Q: What surface does this minibinder cover on its target, an ABM domain-containing protein?

Target: MIAVIFEVVPYLGERHHYLDLAGKLRAELETIDGFISIERFESLSSRGKILSLSFWRDEAAVKEWRNREAHRAAQKAGRGTVFADYRLRIAHVVRDYGMNERDEAPADSLMVHDGPRTVKPSDD

Starting binder: QTYQEQLVAVIFALGLQDDATAEEYRTMYRKLQMIYNGQRAFYDEAVRAGDTERARELAGTLRMVQRLMDEAEEQARRQ

The predicted pose of the binder on its target:
């Protein structure tokens, strides 16, 4: 599973447009085999910073989005200003588990919980 | 579609450069150039209006977009 971690600091008057981006793109992203989810977050400690977090089955799914954008015709002139800076990180998700989704939880973490759940211990 | 939406899409596409073709990078360059031109028009408007704070912010934005254009052009040459 791949995490795409995109940080941006929009100008104050343009932050609203960026927060809506996930909703406008979601229908298109959902047509990509291997797209899992996308969500936006506001930073509590860095005023004005927004995190866009998306999850993808594999790198091939992420590359399919890039390939679509590379072949998309240029849009007519848009509106609004953009942002001053960004940071992009693309990462492998080493483990994916939650309070109830325990299949990838570390083996020592499984020993702390009472009773069996829908999780499997790691090999090694 | 806003310029923010278009720019984020291009940034995402550039981050996955392993096997993109030279033509794909040139397409990204053309999209960045369109975004640059739109931002430049806002910059010129701010200067005409005497809005020095907005002009300074847009100058920073123009530098950022130019760096992305340079990256896309470099990647096209490497192919």
């Amino acid at each position: 599973m791949i995490a795409v971690i995109f940080e941006v600091v929009p100008y104050l008057g343009e932050r609203h447009h960026y927060l809506d981006l996930a909703g406008k793109l979601r229908a298109e992203l959902e047509t990509i085999d291997g797209f899992i989810s996308i969500e936006r977050f506001e930073s509590l400690s860095s005023r004005g910073k927004i995190l866009s977090l998306s999850f993808w089955r594999d790198e091939a799914a992420v590359k399919e989005w890039r390939n679509r954008e590379a072949h998309r015709a240029a849009q007519k002139a848009g509106r609004g200003t953009v942002f001053a800076d960004y940071r992009l990180r693309i990462a492998h998700v080493v483990r994916d588990y939650g309070m109830n989704e325990r299949d990838e939880a570390p083996a020592d973490s499984l020993m702390v919980h009472d009773g069996p759940r829908t999780v499997k211990p790691s090999d090694d | 579609q806003t310029y923010q939406e278009q720019l984020v899409a291009v940034i995402f596409a550039l981050g996955l450069q392993d096997d993109a073709t030279a033509e794909e990078y040139r397409t990204m360059y053309r999209k960045l150039q369109m975004i640059y031109n739109g931002q430049r028009a806002f910059y010129d408007e701010a200067v005409r209006a005497g809005d020095t704070e907005r002009a300074r912010e847009l100058a920073g934005t123009l530098r950022m977009v130019q760096r992305l254009m340079d990256e896309a052009e470099e990647q096209a040459r490497r192919q």

A: The first of its three helices lies against a hydrophobic patch formed by target V4, F6, Y18, L21, W65, F83 and Y86. Alongside are the target's 75–83 loop and a helix bearing charged K63, R66 and E69. All structures and outcomes here are a model's predictions, plausible but not confirmed by measurement.

Q: What happens with binder mutations Y3P and Q6G?

A: In helix 1, Y3 packs against target A77, G78 and R79, hydrogen-bonding to that loop's backbone, and Q6 touches target Q75. The pair is computed to be unfavorable. No reliable binding pose emerges; lost loop contacts or a less stable helix could be responsible.

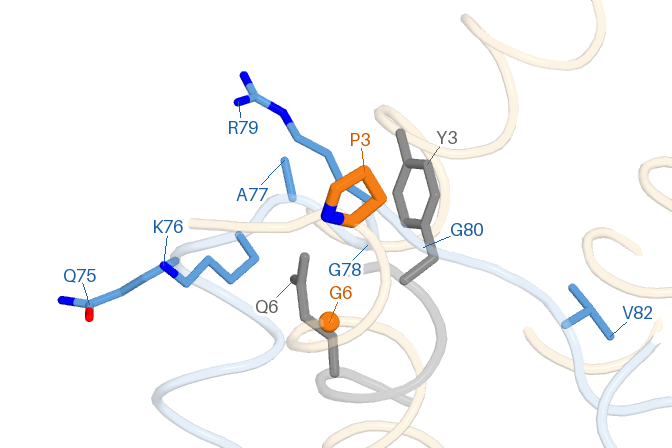
Y3P and Q6G beside target Q75 through G80, with old side chains gray, new ones orange and target residues blue. Here and below, any dashes link polar atoms that lie close in one sampled model; a bond that most other predictions lack is treated as absent in the text.

Q: And L7V with A20Q?

A: L7 in helix 1 rests on target V82 and F83, while loop residue A20 grazes target R66. The calculation strongly disfavors this variant and cannot place it confidently. Valine, shorter and less suited to helices, may fill the hydrophobic site poorly.

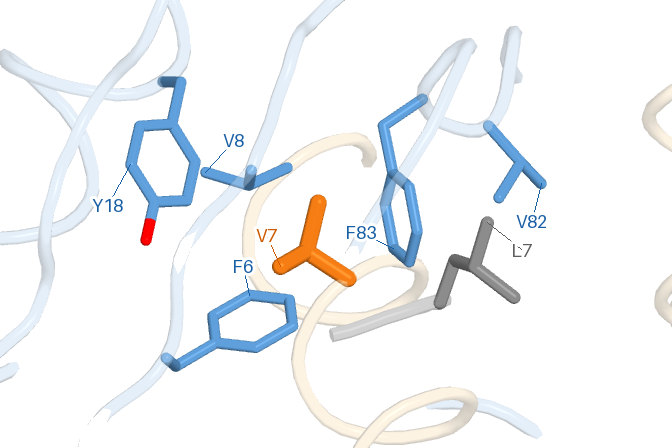
L7V near target F6, Y18, V82 and F83.

Q: What about Y3L with L16T?

A: Y3 lies along target A77 through R79. Loop residue L16 contacts target V62, K63, R66 and I90, its backbone hydrogen-bonding to R66. The variant is computed to be unfavorable, with a pose too uncertain to explain why.

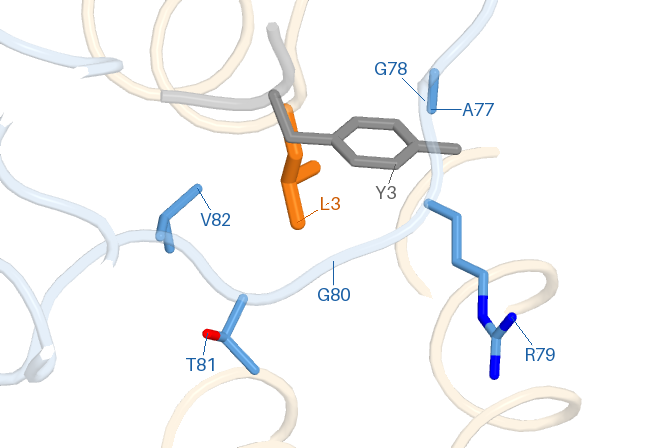
Y3L beside target A77 through V82.

Q: And L16T with M34W?

A: L16 has those same contacts, and M34 in helix 2 only brushes target Q75 and K76. This pair is favored by the calculation and becomes the best design so far. T16 touches target V62 and hydrogen-bonds to R66, while W34 packs against target Q75, A77 and G78 and bonds to Q75's backbone. The indole plausibly covers the loop better, though neither mutation is tested alone.

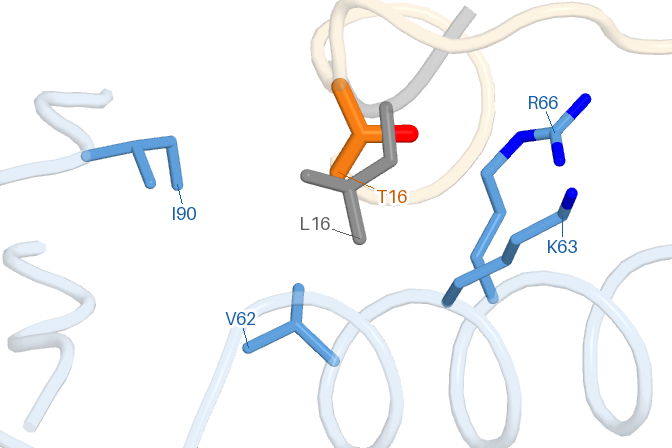
L16T among target V62, K63, R66 and I90.

Q: On that background, what do Y3L and V8F do?

A: Y3 contacts target G78 and R79; V8 in helix 1 sits against target F6, Y18 and L21. The calculation disfavors the change. L3 meets target G78 and V82 without the backbone bond to R79, and F8 meets target F6 and W65. Binder I11 loses target F6, suggesting that the larger ring crowds the patch.

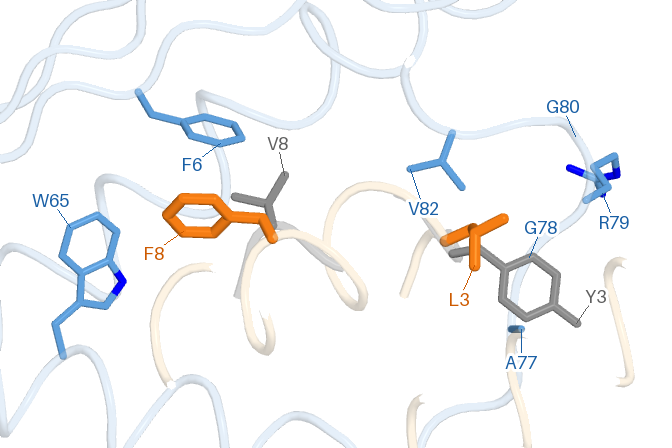
Y3L and V8F with target F6, W65, G78, R79 and V82.

Q: How do A9G and T61A fare?

A: A9 in helix 1 touches target E69. T61 in helix 3 hydrogen-bonds to target Y11 and contacts V82. The pair is computed to be strongly favorable, and both mutations are carried forward. G9 and A61 only skim the target, while binder Y3 gains target A77 and binder W34 loses target Q75. Smaller residues may let the binder settle differently, but the contacts do not explain so large a gain.

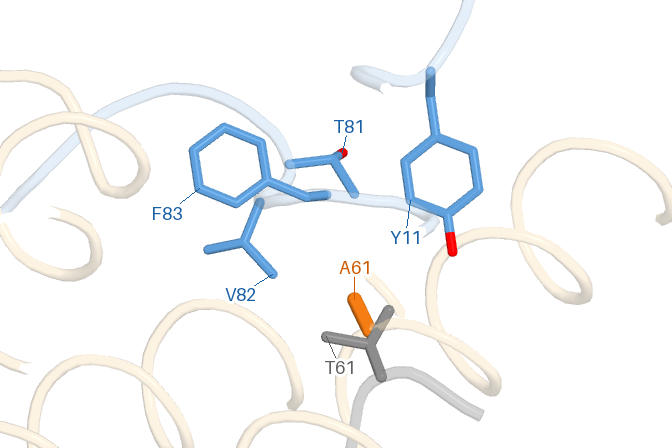
T61A near target Y11, T81, V82 and F83.

Q: What about I35L with M64Q?

A: I35 in helix 2 grazes target V82, and M64 in helix 3 lies on target F83, D85 and Y86. This variant is strongly disfavored by the calculation. L35 makes no lasting contact; Q64 touches target V82 and bonds to F83's backbone. An amide probably replaces methionine poorly against aromatic rings.

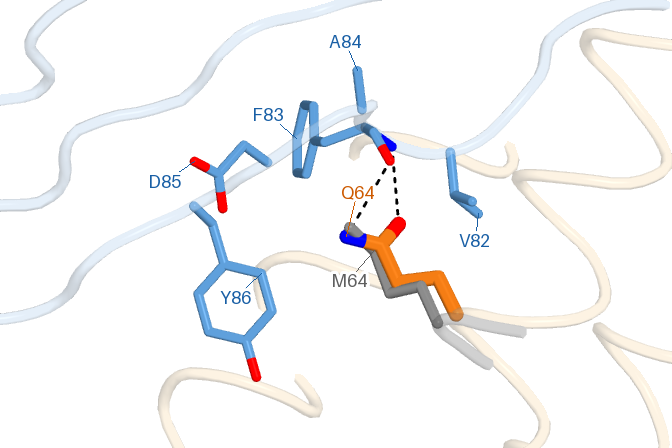
M64Q beside target V82 through Y86.

Q: And Q17A with K31A?

A: Loop residue Q17 touches target R66. K31 in helix 2 bonds to the backbone of target E69, A70 and R72 and contacts A74. The calculation favors the pair, which joins the best design so far. A17 keeps target R66, A31 just reaches target A73, and binder Q1 gains bonds to the backbone of target R72 and Q75. Removing lysine may make room for the binder's N-terminus.

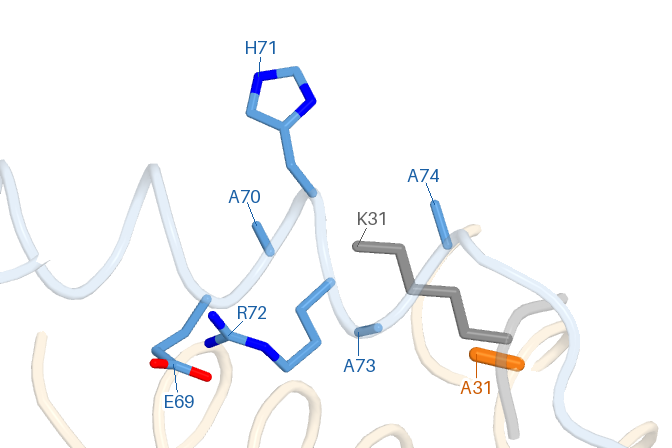
K31A beside target E69 through A74.

Q: What do V10L and G15N do?

A: Both sit in helix 1, V10 lightly touching target A73, and G15 target L88 and I90. The result is computed to be highly unfavorable. L10 packs against target A73 and N15 against L88, but binder F12 loses target F6. Added bulk may displace the helix.

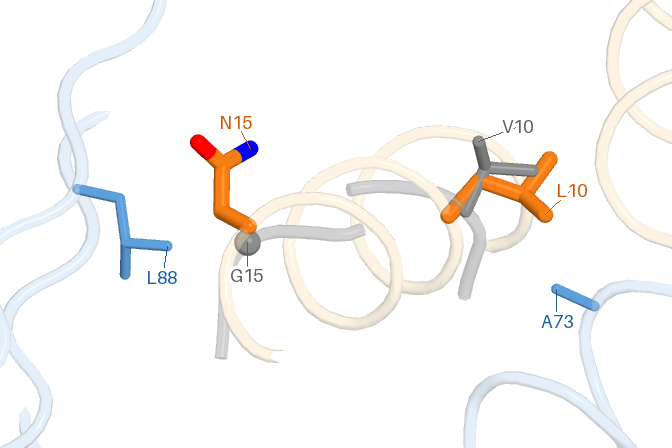
G15N and V10L with target A73 and L88.

Q: How about Y3L with Q4E?

A: Y3 covers target A77 through R79. Its neighbor Q4 bonds to the backbone of target E14, Y18 and T81 and contacts V82 and F83. The calculation strongly disfavors the pair. L3 touches only target G80, and E4 only F83. Glutamate's side chain cannot donate hydrogen bonds to backbone carbonyls, which likely contributes.

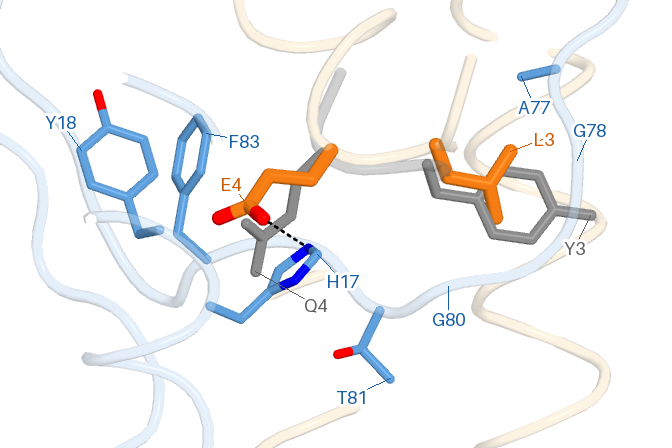
Q4E and Y3L near target Y18, G80, T81 and F83.

Q: And Y3L with T2S?

A: Y3 has the same loop contacts, and T2, just before helix 1, touches target H17 and R79. This variant is computed to be very unfavorable. S2 scarcely reaches the target, L3 shifts toward target G80 through V82, and binder Q1 loses its bonds to target R72 and Q75. The original pair may position the N-terminus better.

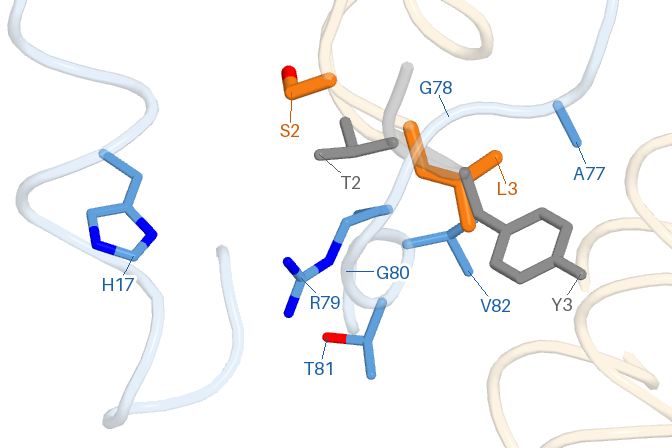
Y3L and T2S with target H17 and A77 through V82.

Q: What happens with G9L and Q39Y?

A: G9 skims target E69, A70 and A73. Q39 in helix 2 bonds to the backbone of target G80 and V82. The pair is heavily disfavored by the calculation. L9 reaches target L21, L25 and E69, while Y39 lies on target G80 through V82, bonding to T81's backbone. Binder Q1 loses contacts, so the larger residues may shift the binder.

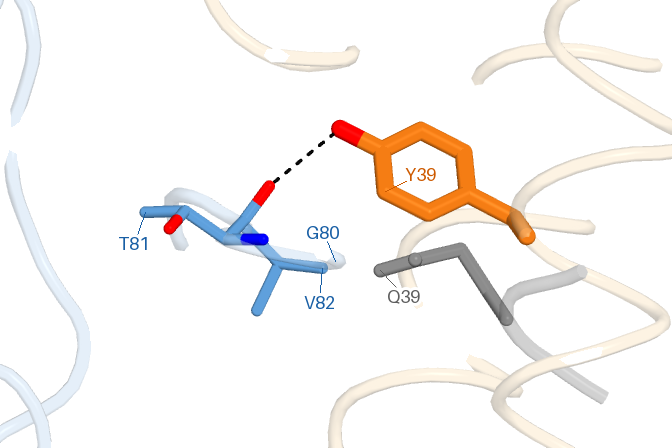
Q39Y against target G80, T81 and V82.

Q: And A13I with E24Y?

A: A13 in helix 1 touches target A70, its backbone bonding to R66. E24 in helix 2 forms a salt bridge with that arginine. The calculation disfavors this variant. I13 contacts target E69 and A70, but Y24 hardly meets R66, so losing the charge pair is a plausible cost.

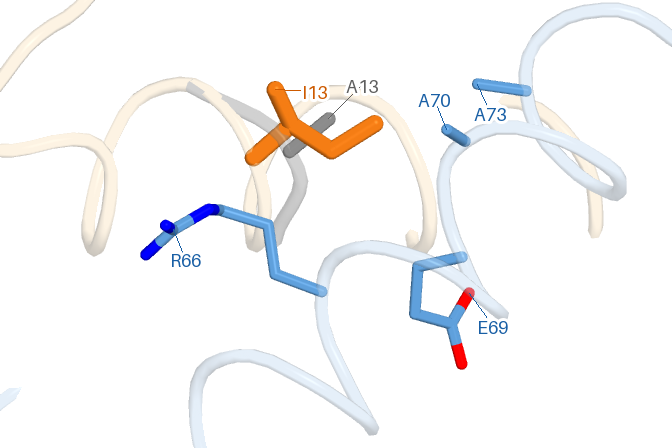
A13I near target R66, E69, A70 and A73.

Q: What about I11Q with F42W?

A: I11 in helix 1 packs against target F6 and Y86, and F42 in helix 2 against target R79. The change is computed to be strongly unfavorable, leaving no dependable pose. A polar amide in the aromatic patch is one possible cause.

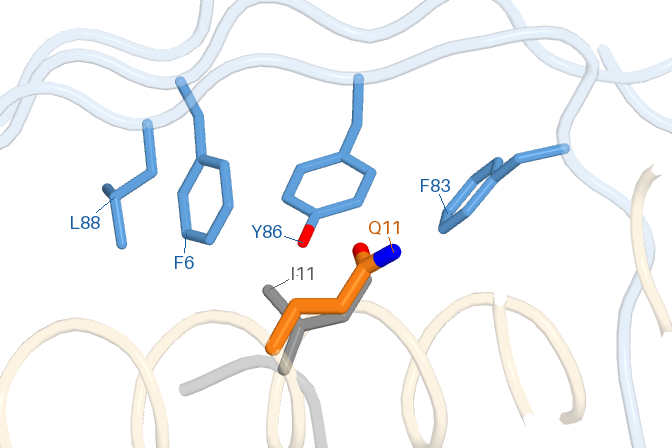
I11Q among target F6, F83, Y86 and L88.

Q: How do T16N and E57L fare?

A: T16 contacts target V62 and I90; E57 in helix 3 rests on target Y11 and bonds to it through the binder backbone. The pair is disfavored by the calculation. L57 preserves both interactions, whereas N16 merely brushes target I90, suggesting a cost from lost nonpolar packing.

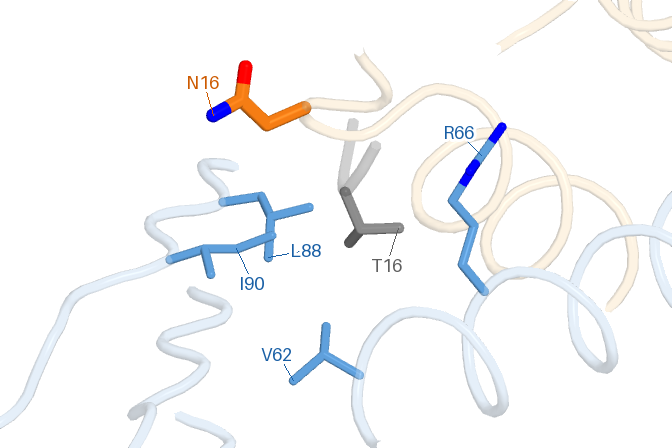
T16N with target V62, R66, L88 and I90.

Q: And Q1M with A31I?

A: Q1 bonds to the backbone of target R72, Q75 and G78 and touches A77; A31 grazes target A73. The pair is computed to be roughly neutral and is not kept. M1 packs against target R72, Q75 and A77, retaining the G78 bond, and I31 rests on target A73. New packing may offset lost hydrogen bonds.

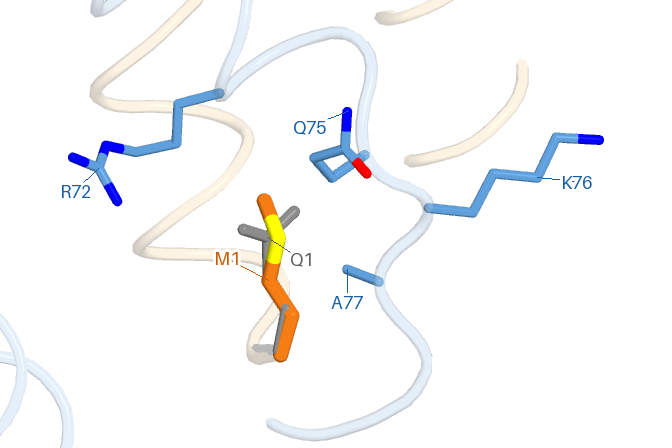
Q1M beside target R72, Q75, K76 and A77.

Q: What about Y3L with E24F?

A: Y3 lies along target A77 through R79, and E24 pairs with target R66. The calculation strongly disfavors the variant. L3 trades target A77 for G80, and F24 touches target R66 and A70 without a salt bridge. Either loss could contribute.

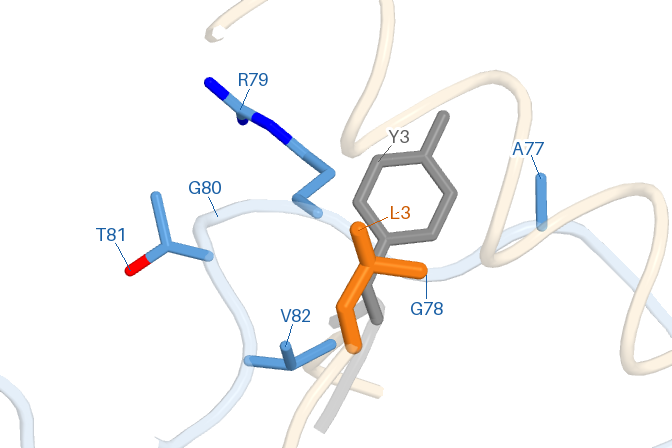
Y3L against target A77 through V82.

Q: Which design is best overall?

A: The one carrying A9G, L16T, Q17A, K31A, M34W and T61A. It is strongly favored by the calculation over the start, and its interface is confidently predicted.

Sequence: QTYQEQLVGVIFALGTADDATAEEYRTMYRALQWIYNGQRAFYDEAVRAGDTERARELAGALRMVQRLMDEAEEQARRQ

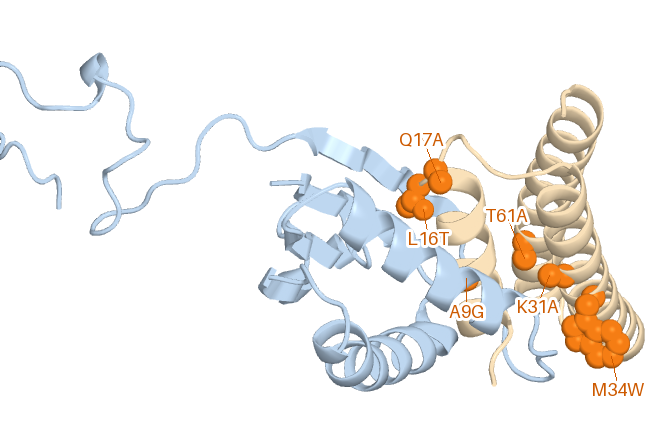
The final complex, target pale blue and binder pale orange, with side chains that differ from the start as orange spheres.

Q: What does this target want from a binder?

A: The predictions favor hydrophobic binder residues L7, V8, I11, F12 and M64 over the target's aromatic patch. Along the target's 75–83 loop, they favor binder aromatics Y3 and W34, with glutamines at 4, 6 and 39 bonding to the target backbone. Acidic binder E5, D19 and E24 pair with target K24, K63 and R66, respectively.

The favored designs have small residues at binder positions 9, 17 and 61, threonine at 16, and alanine at 31, where isoleucine also appears tolerated. The predictions argue against replacing Y3 or E24, adding bulk at 8, 9, 10, 13 or 15, and putting polar side chains at 11 or 64. Because the mutations come in pairs, each single-position preference remains an inference.